# A nanobody meets a cysteine-rich CPCC domain

Let's start with a nanobody and its target, a cysteine-rich CPCC domain-containing protein from Eubacterium. Every structure and binding outcome here comes from computation, and none from measurement.

Target: MLNKNIISNYHIKCPCCNEGTINSQYDICLVCGWEDDIVQNEDENFSGGANKMSLIEHRQNFLEQRKKNPNYKWGNNCR

Starting nanobody: QVQLQESGGGLVQAGGSLRLSCAASGSISDFIYIGWYRQAPGKEREFVAAIVKNNETNYADSVKGRFTISRDNAKNTVYLQMNSLKPEDTAVYYCAVKLLSDSGKAYWGQGTQVTVSS

The two are predicted to dock like this:
């Protein structure tokens, strides 16, 4: 079965931080580190998907990082 | 640019084991994320397991305790050890890597078929 989820018409703001950009399913937002998992996007309390934290938890963690460092970006800290 | 090739799929009886490999052309030492995903006919592609740059692992609830992701950076290869396989694990399995040099974009392999018979 050919993979049909490679549709390149994403250009949305990250559902977690509303700052970074998501271009396709399972891309990772470099601003906050959210992986675009449709199940977790639709159920904000679900932690059993691609992200260990739920959407709400991940957003809270990102906001805490931004309080400590207003220029914090996940991509700059994962190297 | 990274190119990926999955291998190790096949037909196995329920309760059996398989080890999938994902071989990368080029270095994966600069990756921020390596993961395994699967897609059964007529279903959305779903997350299975991932290993991030700091070697933390994450597993979907449906595979925890049965599947193990690992990597060998010297061989530019990521593995998925699948134990206690069930018919519902039947799917095409894809690996994906995400590199900082490409804005978090996922690079996908072509997939390998895993079929678990009862």
């Amino acid at each position: 079965m050919l993979n049909k989820n490679i549709i390149s018409n994403y250009h949305i703001k990250c559902p977690c931080c509303n700052e970074g950009t998501i271009n396709s399913q399972y891309d990772i937002c470099l601003v906050c580190g959210w992986e675009d998992d449709i199940v977790q996007n639709e159920d904000e309390n679900f932690s059993g998907g691609a992200n260990k934290m739920s959407l709400i938890e991940h957003r809270q963690n990102f906001l805490e990082q931004r309080k400590k460092n207003p220029n914090y970006k996940w991509g700059n800290n994962c190297r | 640019q990274v190119q990926l090739q999955e291998s190790g799929g096949g037909l196995v009886q329920a309760g059996g084991s398989l080890r999938l490999s994902c071989a990368a052309s080029g270095s994966i030492s600069d990756f921020i994320y390596i993961g395994w995903y699967r897609q059964a006919p007529g279903k959305e592609r779903e997350f299975v397991a991932a290993i991030v740059k700091n070697n933390e692992t994450n597993y979907a609830d449906s595979v925890k305790g049965r599947f193990t992701i690992s990597r060998d950076n010297a061989k530019n290869t990521v593995y998925l050890q699948m134990n206690s396989l069930k018919p519902e694990d039947t799917a095409v399995y894809y690996c994906a890597v995400k590199l900082l040099s490409d804005s978090g974009k996922a690079y996908w392999g072509q997939g390998t078929q895993v079929t678990v018979s009862s």

Numbering runs sequentially along each chain, without an antibody scheme.

The nanobody's CDR3 lies along target Tyr26, Asp27 and Ile28, making backbone hydrogen bonds. Framework residues gather around Tyr26, while binder Tyr33, Tyr37 and Lys98 engage target Glu35. CDR2 meets the target's Gly49–Lys52 loop, and binder Ile32 rests against Trp74 and Cys78.

Each mutant is built from, and compared with, the best design so far, our template. Replacements are always in the nanobody.

## 1. Leu100Arg and Ser103Gly

This CDR3 pair is predicted to weaken binding sharply, and no reliable complex emerges. Leu100 sits against target Leu30, Gly75 and Arg79, so arginine may bring unwelcome like charges together. Glycine could also loosen the loop.

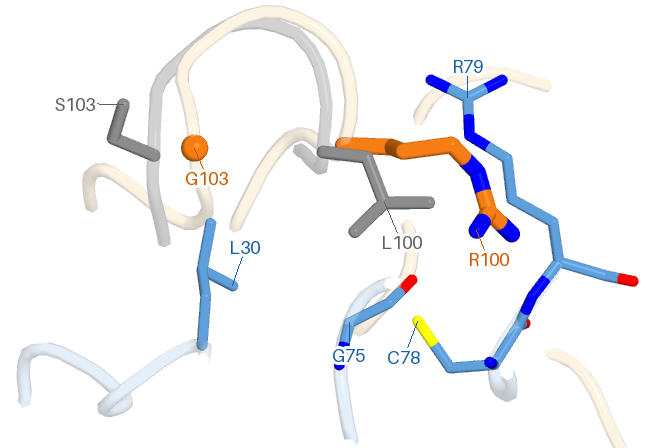
Leu100Arg and Ser103Gly, overlaid on the template's pose near target Leu30, Gly75 and Arg79, with old side chains gray, new ones orange and target residues blue. In every panel, a dashed line is a polar contact in that particular model; only those that persist from model to model count as bonds in the text.

## 2. Lys53Ser and Leu100Lys

We expect a much weaker binder here, with no dependable pose. Lys53, in CDR2, only grazes target Cys78 and Arg79. Lysine at 100 again puts charge where leucine offers hydrophobic contact, a plausible liability.

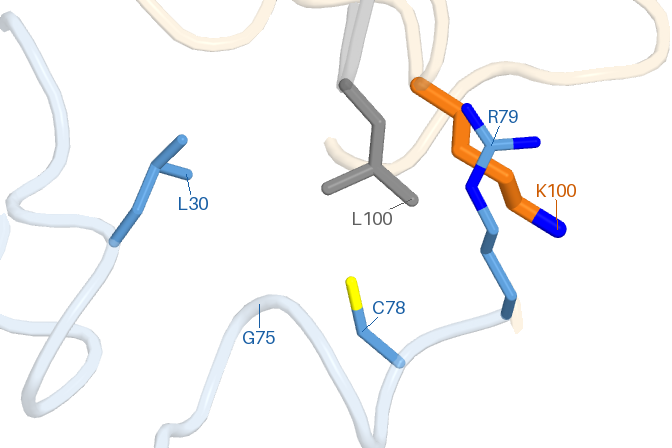
Leu100Lys, overlaid on the template's pose near target Leu30, Gly75 and Arg79.

## 3. Asn58Tyr, Gly104Val and Ala106Lys

These replacements are predicted to diminish binding greatly. In the template, CDR2's Asn58 hydrogen-bonds to the backbone of target Gly49 and Ala50, while Gly104 and Ala106 use their backbones to hold Ile28 and Asp27. Larger side chains might disturb that fit, but the mutant's placement is too uncertain to tell.

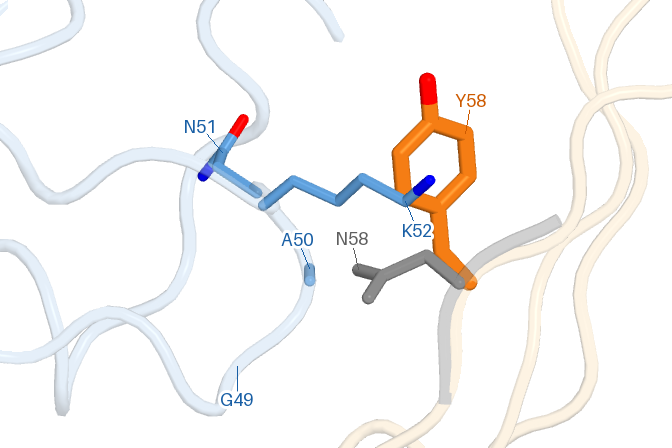
Asn58Tyr, overlaid on the template's pose beside target Gly49 through Lys52.

## 4. Glu56Asp and Lys98His

This pair is predicted to strengthen binding. In CDR2, the shorter aspartate turns a glancing contact with target Lys52 into a salt bridge. In CDR3, histidine gives up lysine's salt bridge to target Glu35 but keeps the contacts with Tyr26 and Ile28. The framework also gains packing against Tyr26 and Ile38. We can't divide the credit, and both replacements enter the template.

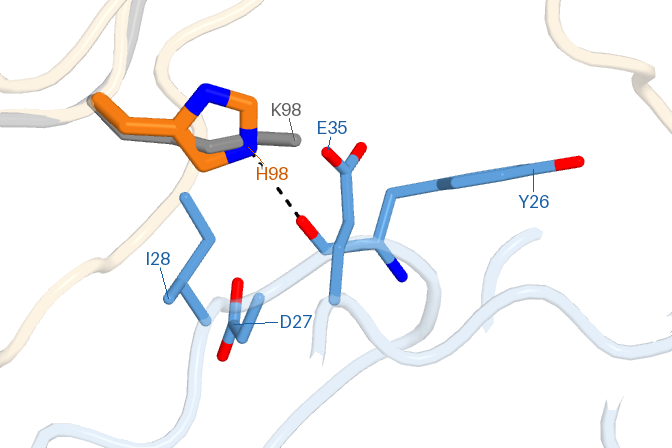
Lys98His with target Tyr26, Asp27, Ile28 and Glu35.

## 5. Tyr59Trp, Ser103Thr and Gly104Asp

The result is expected to be a far weaker binder, without a trustworthy pose. Binder Tyr59, in CDR2, and Ser103 only skim the target. Gly104, however, pairs with Ile28's backbone, and an aspartate there might crowd the site or repel target Asp27.

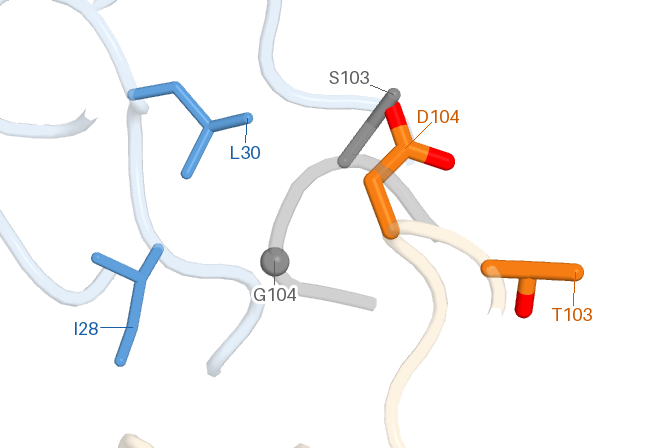
Gly104Asp and Ser103Thr, overlaid on the template's pose near target Ile28 and Leu30.

## 6. Tyr33Arg, Asn58Tyr and Ser103Pro

Together, these are predicted to boost binding greatly. In CDR1, Arg33 trades tyrosine's hydrogen bond with target Glu35 for a salt bridge, leaves Ile28 and reaches Ala50's backbone. Pro103 nestles against target Leu30, Trp74 and Cys78, where serine made little contact, and its ring may also stiffen CDR3.

There are costs: Tyr58 lacks asparagine's hydrogen bonds, and Asp56 loses its salt bridge. All three replacements carry forward.

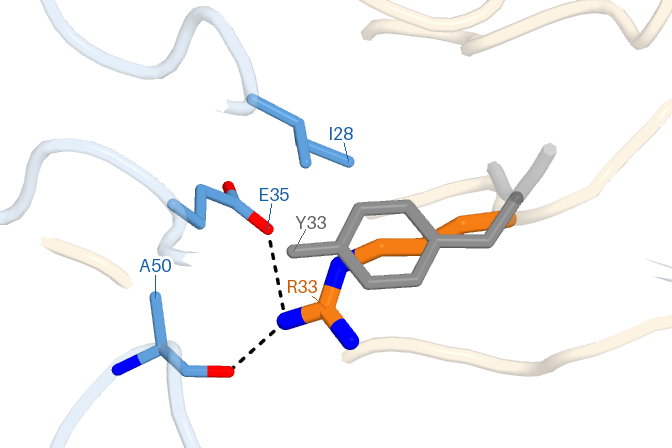
Tyr33Arg with target Ile28, Glu35 and Ala50.

## 7. His98Arg and Leu100Lys

This combination is predicted to weaken binding severely. Arg98 adds a salt bridge to target Glu35, but binder Arg33 loses its packing there, so the arginines may compete. Lys100 meets target Arg79, another positive charge, where leucine now only brushes Cys78.

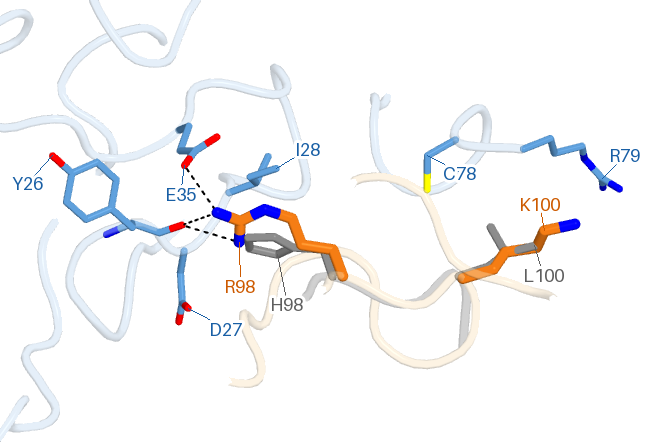
His98Arg and Leu100Lys with target Tyr26, Ile28, Glu35 and Arg79.

## 8. Arg33Tyr, Tyr59Phe and Pro103Leu

Expect a much weaker binder from these. The pose shifts. Tyr33 still hydrogen-bonds to target Glu35 and Ala50 but cannot form a salt bridge, and Leu103 loses proline's seat against Trp74 and Cys78. Position 59 stays peripheral, so the other two are the likelier causes.

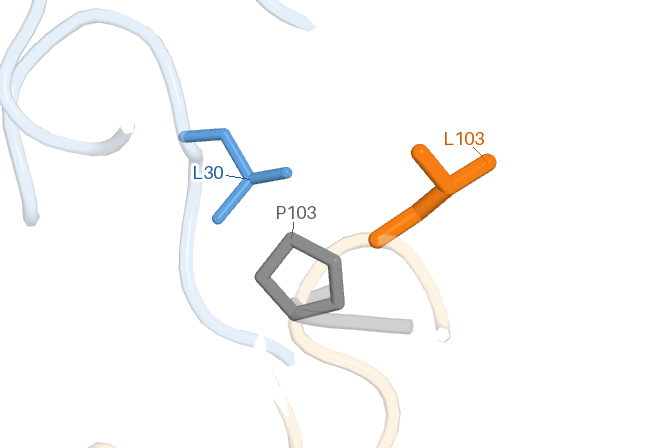
Pro103Leu near target Leu30, with the old binder overlaid on the new pose.

## 9. Ile32Trp, His98Ile and Ala106Phe

These are predicted to diminish binding heavily, leaving no convincing complex. Tryptophan may be too large for Ile32's place beside target Trp74 and Cys78. Isoleucine cannot make histidine's side-chain hydrogen bond to Tyr26, and phenylalanine adds bulk near Asp27.

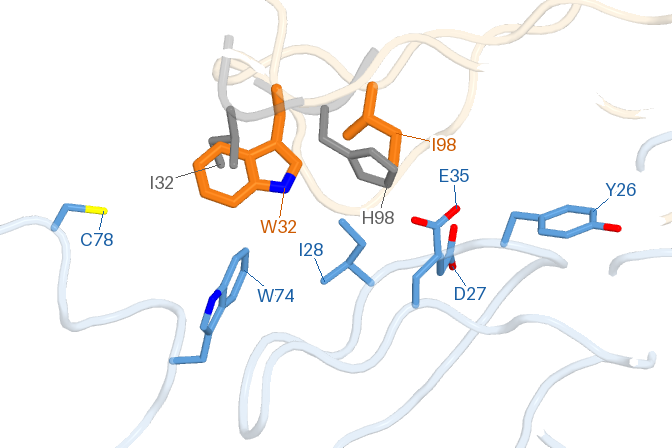
Ile32Trp and His98Ile with target Tyr26, Ile28, Trp74 and Cys78.

## 10. Ile32Leu, Leu100Tyr and Gly104Tyr

This mutant is expected to be a far weaker binder. Leu32 keeps target Trp74 but loses Cys78, which Tyr100 now contacts. Tyr104 retains the backbone bond to Ile28 and adds hydrogen bonds to Asn23 and Asp27. The interface looks richer, so contacts alone don't explain the result.

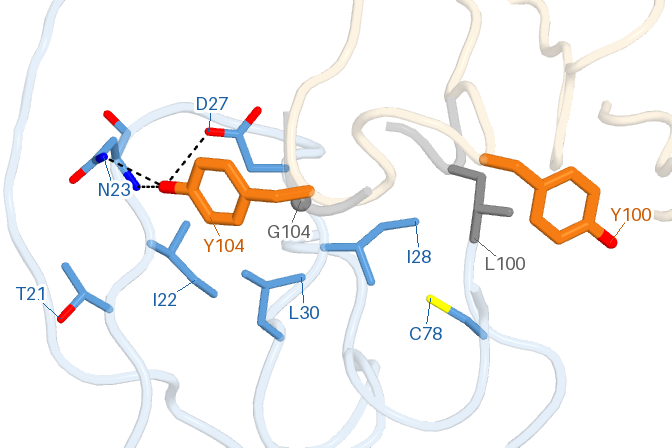
Gly104Tyr and Leu100Tyr with target Asn23, Asp27, Ile28, Leu30 and Cys78.

## 11. Leu100Met and Pro103Val

These hydrophobic replacements are predicted to weaken binding. Met100 engages target Cys78 and Arg79, while binder Ile32 loses Cys78. Valine touches the same residues as proline, so perhaps the ring's rigidity matters beyond its contacts.

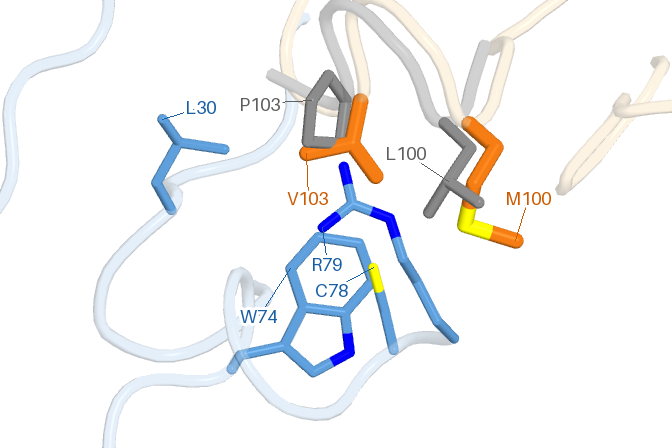
Pro103Val and Leu100Met with target Leu30, Trp74, Cys78 and Arg79.

## 12. Arg33Pro, Tyr58Thr and Pro103Arg

Here the replacements are predicted to diminish binding steeply, and the pose is unresolved. Proline at 33 removes the charge facing target Glu35, threonine offers less surface to Lys52, and arginine at 103 brings charge to a hydrophobic patch. Any could contribute.

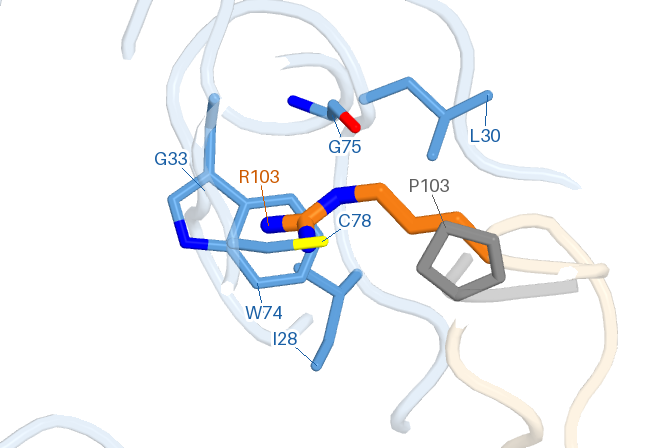
Pro103Arg, overlaid on the template's pose near target Leu30, Trp74 and Cys78.

## 13. Phe31Ile, Thr57Ile and Tyr58Asn

We expect a stronger binder from this set. Asn58 restores the hydrogen bonds to target Gly49 and Ala50, its small amide apparently suiting that exposed backbone. Next door, Ile57 gains a backbone bond to Lys52, and binder Lys53 now reaches Arg79. Position 31, in CDR1, has no lasting contact before or after. No single replacement is isolated, and all three join the template.

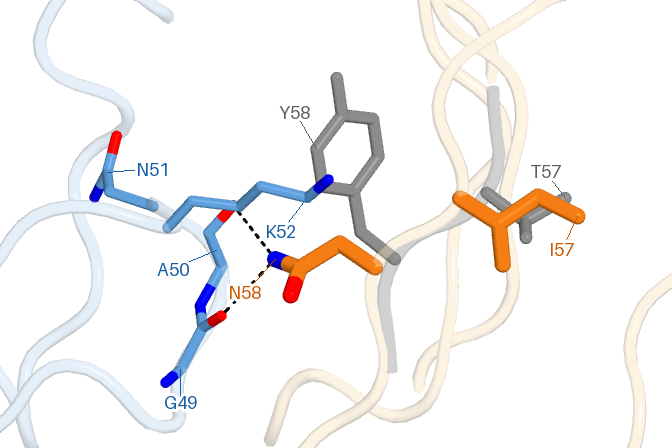
Tyr58Asn and Thr57Ile with target Gly49 through Lys52.

## 14. Ile32Val, Asn58Gly and Ala106Asn

This set is predicted to weaken binding greatly. The shorter Val32 falls away from target Trp74, and Gly58 loses the bonds to Gly49 and Ala50. Asn106 adds a hydrogen bond to Tyr26's backbone, apparently too little to compensate.

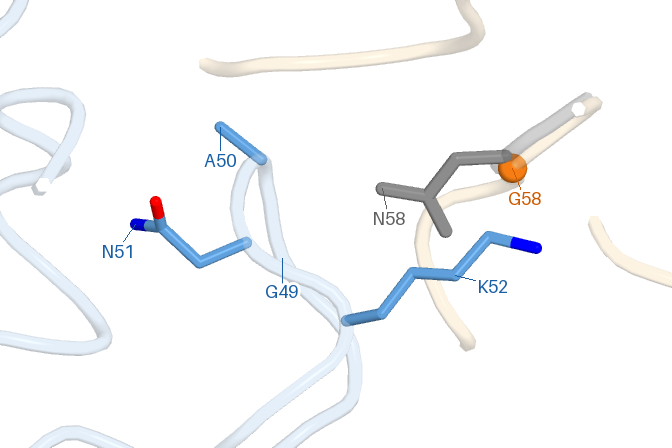
Asn58Gly with target Gly49 through Lys52.

## 15. His98Arg, Gly104Ser and Lys105Arg

This CDR3 trio is expected to make a weaker binder. Arg98 again bridges to target Glu35, and again binder Arg33 loses packing there. Ser104 adds a hydrogen bond to target Ile28, but binder Ala106 releases Asp27 and Ile32 leaves Trp74. Position 105 remains marginal. The local gains seem to cost contacts elsewhere.

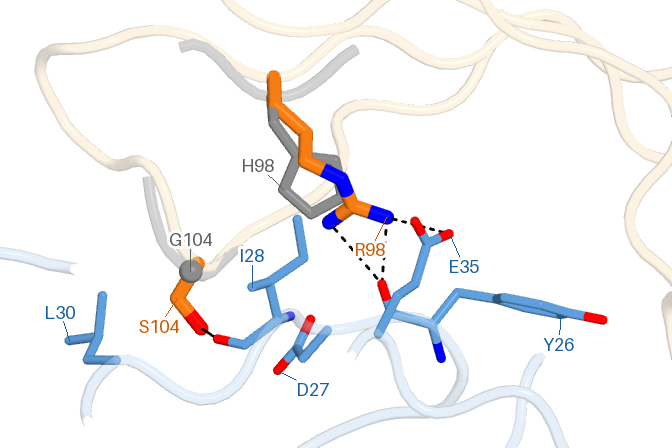
His98Arg and Gly104Ser with target Tyr26, Asp27, Ile28, Leu30 and Glu35.

## 16. Gly104Leu and Ala106Arg

The pair is predicted to diminish binding sharply. Leu104 touches target Leu30, and Arg106 reaches Gln25 and Tyr26, but the backbone bonds to Ile28 and Asp27 disappear. The added bulk may pry CDR3 away from that strand.

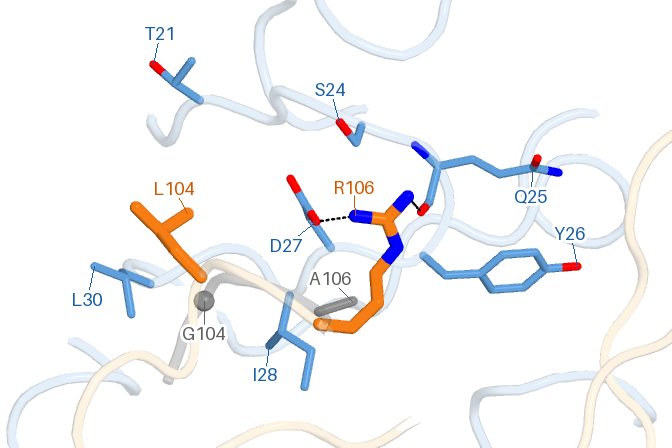
Gly104Leu and Ala106Arg with target Gln25 through Ile28 and Leu30.

## What this target wants

Our best design is mutant 13, expected to be a much stronger binder than the start, with a confidently modelled interface. It carries Phe31Ile, Tyr33Arg, Glu56Asp, Thr57Ile, Lys98His and Ser103Pro.

Final nanobody: QVQLQESGGGLVQAGGSLRLSCAASGSISDIIRIGWYRQAPGKEREFVAAIVKNNDINYADSVKGRFTISRDNAKNTVYLQMNSLKPEDTAVYYCAVHLLSDPGKAYWGQGTQVTVSS

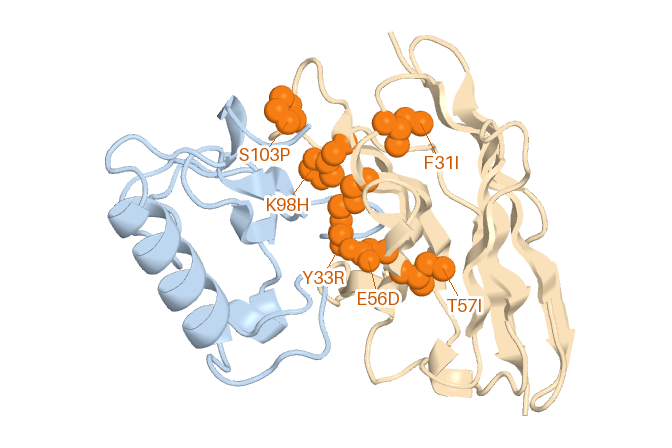
The final complex, with the target pale blue, the binder pale orange and side chains that differ from the start as orange spheres.

Every mutant combines replacements, so these preferences are inferences. The predictions favor close backbone contact with target Tyr26 through Ile28, with small Gly104 and Ala106 alongside His98. Framework Tyr37, Arg45, Phe47 and Trp108 stay around Tyr26.

They favor arginine at binder position 33 facing target Glu35, and asparagine at 58 for the backbone of Gly49 and Ala50. Around target Trp74, Cys78 and Arg79, they favor the hydrophobic shapes of binder Ile32, Leu100 and Pro103.

They disfavor positive charge at 100, a second arginine at 98, and larger side chains at 104 or 106, even when those bring new contacts.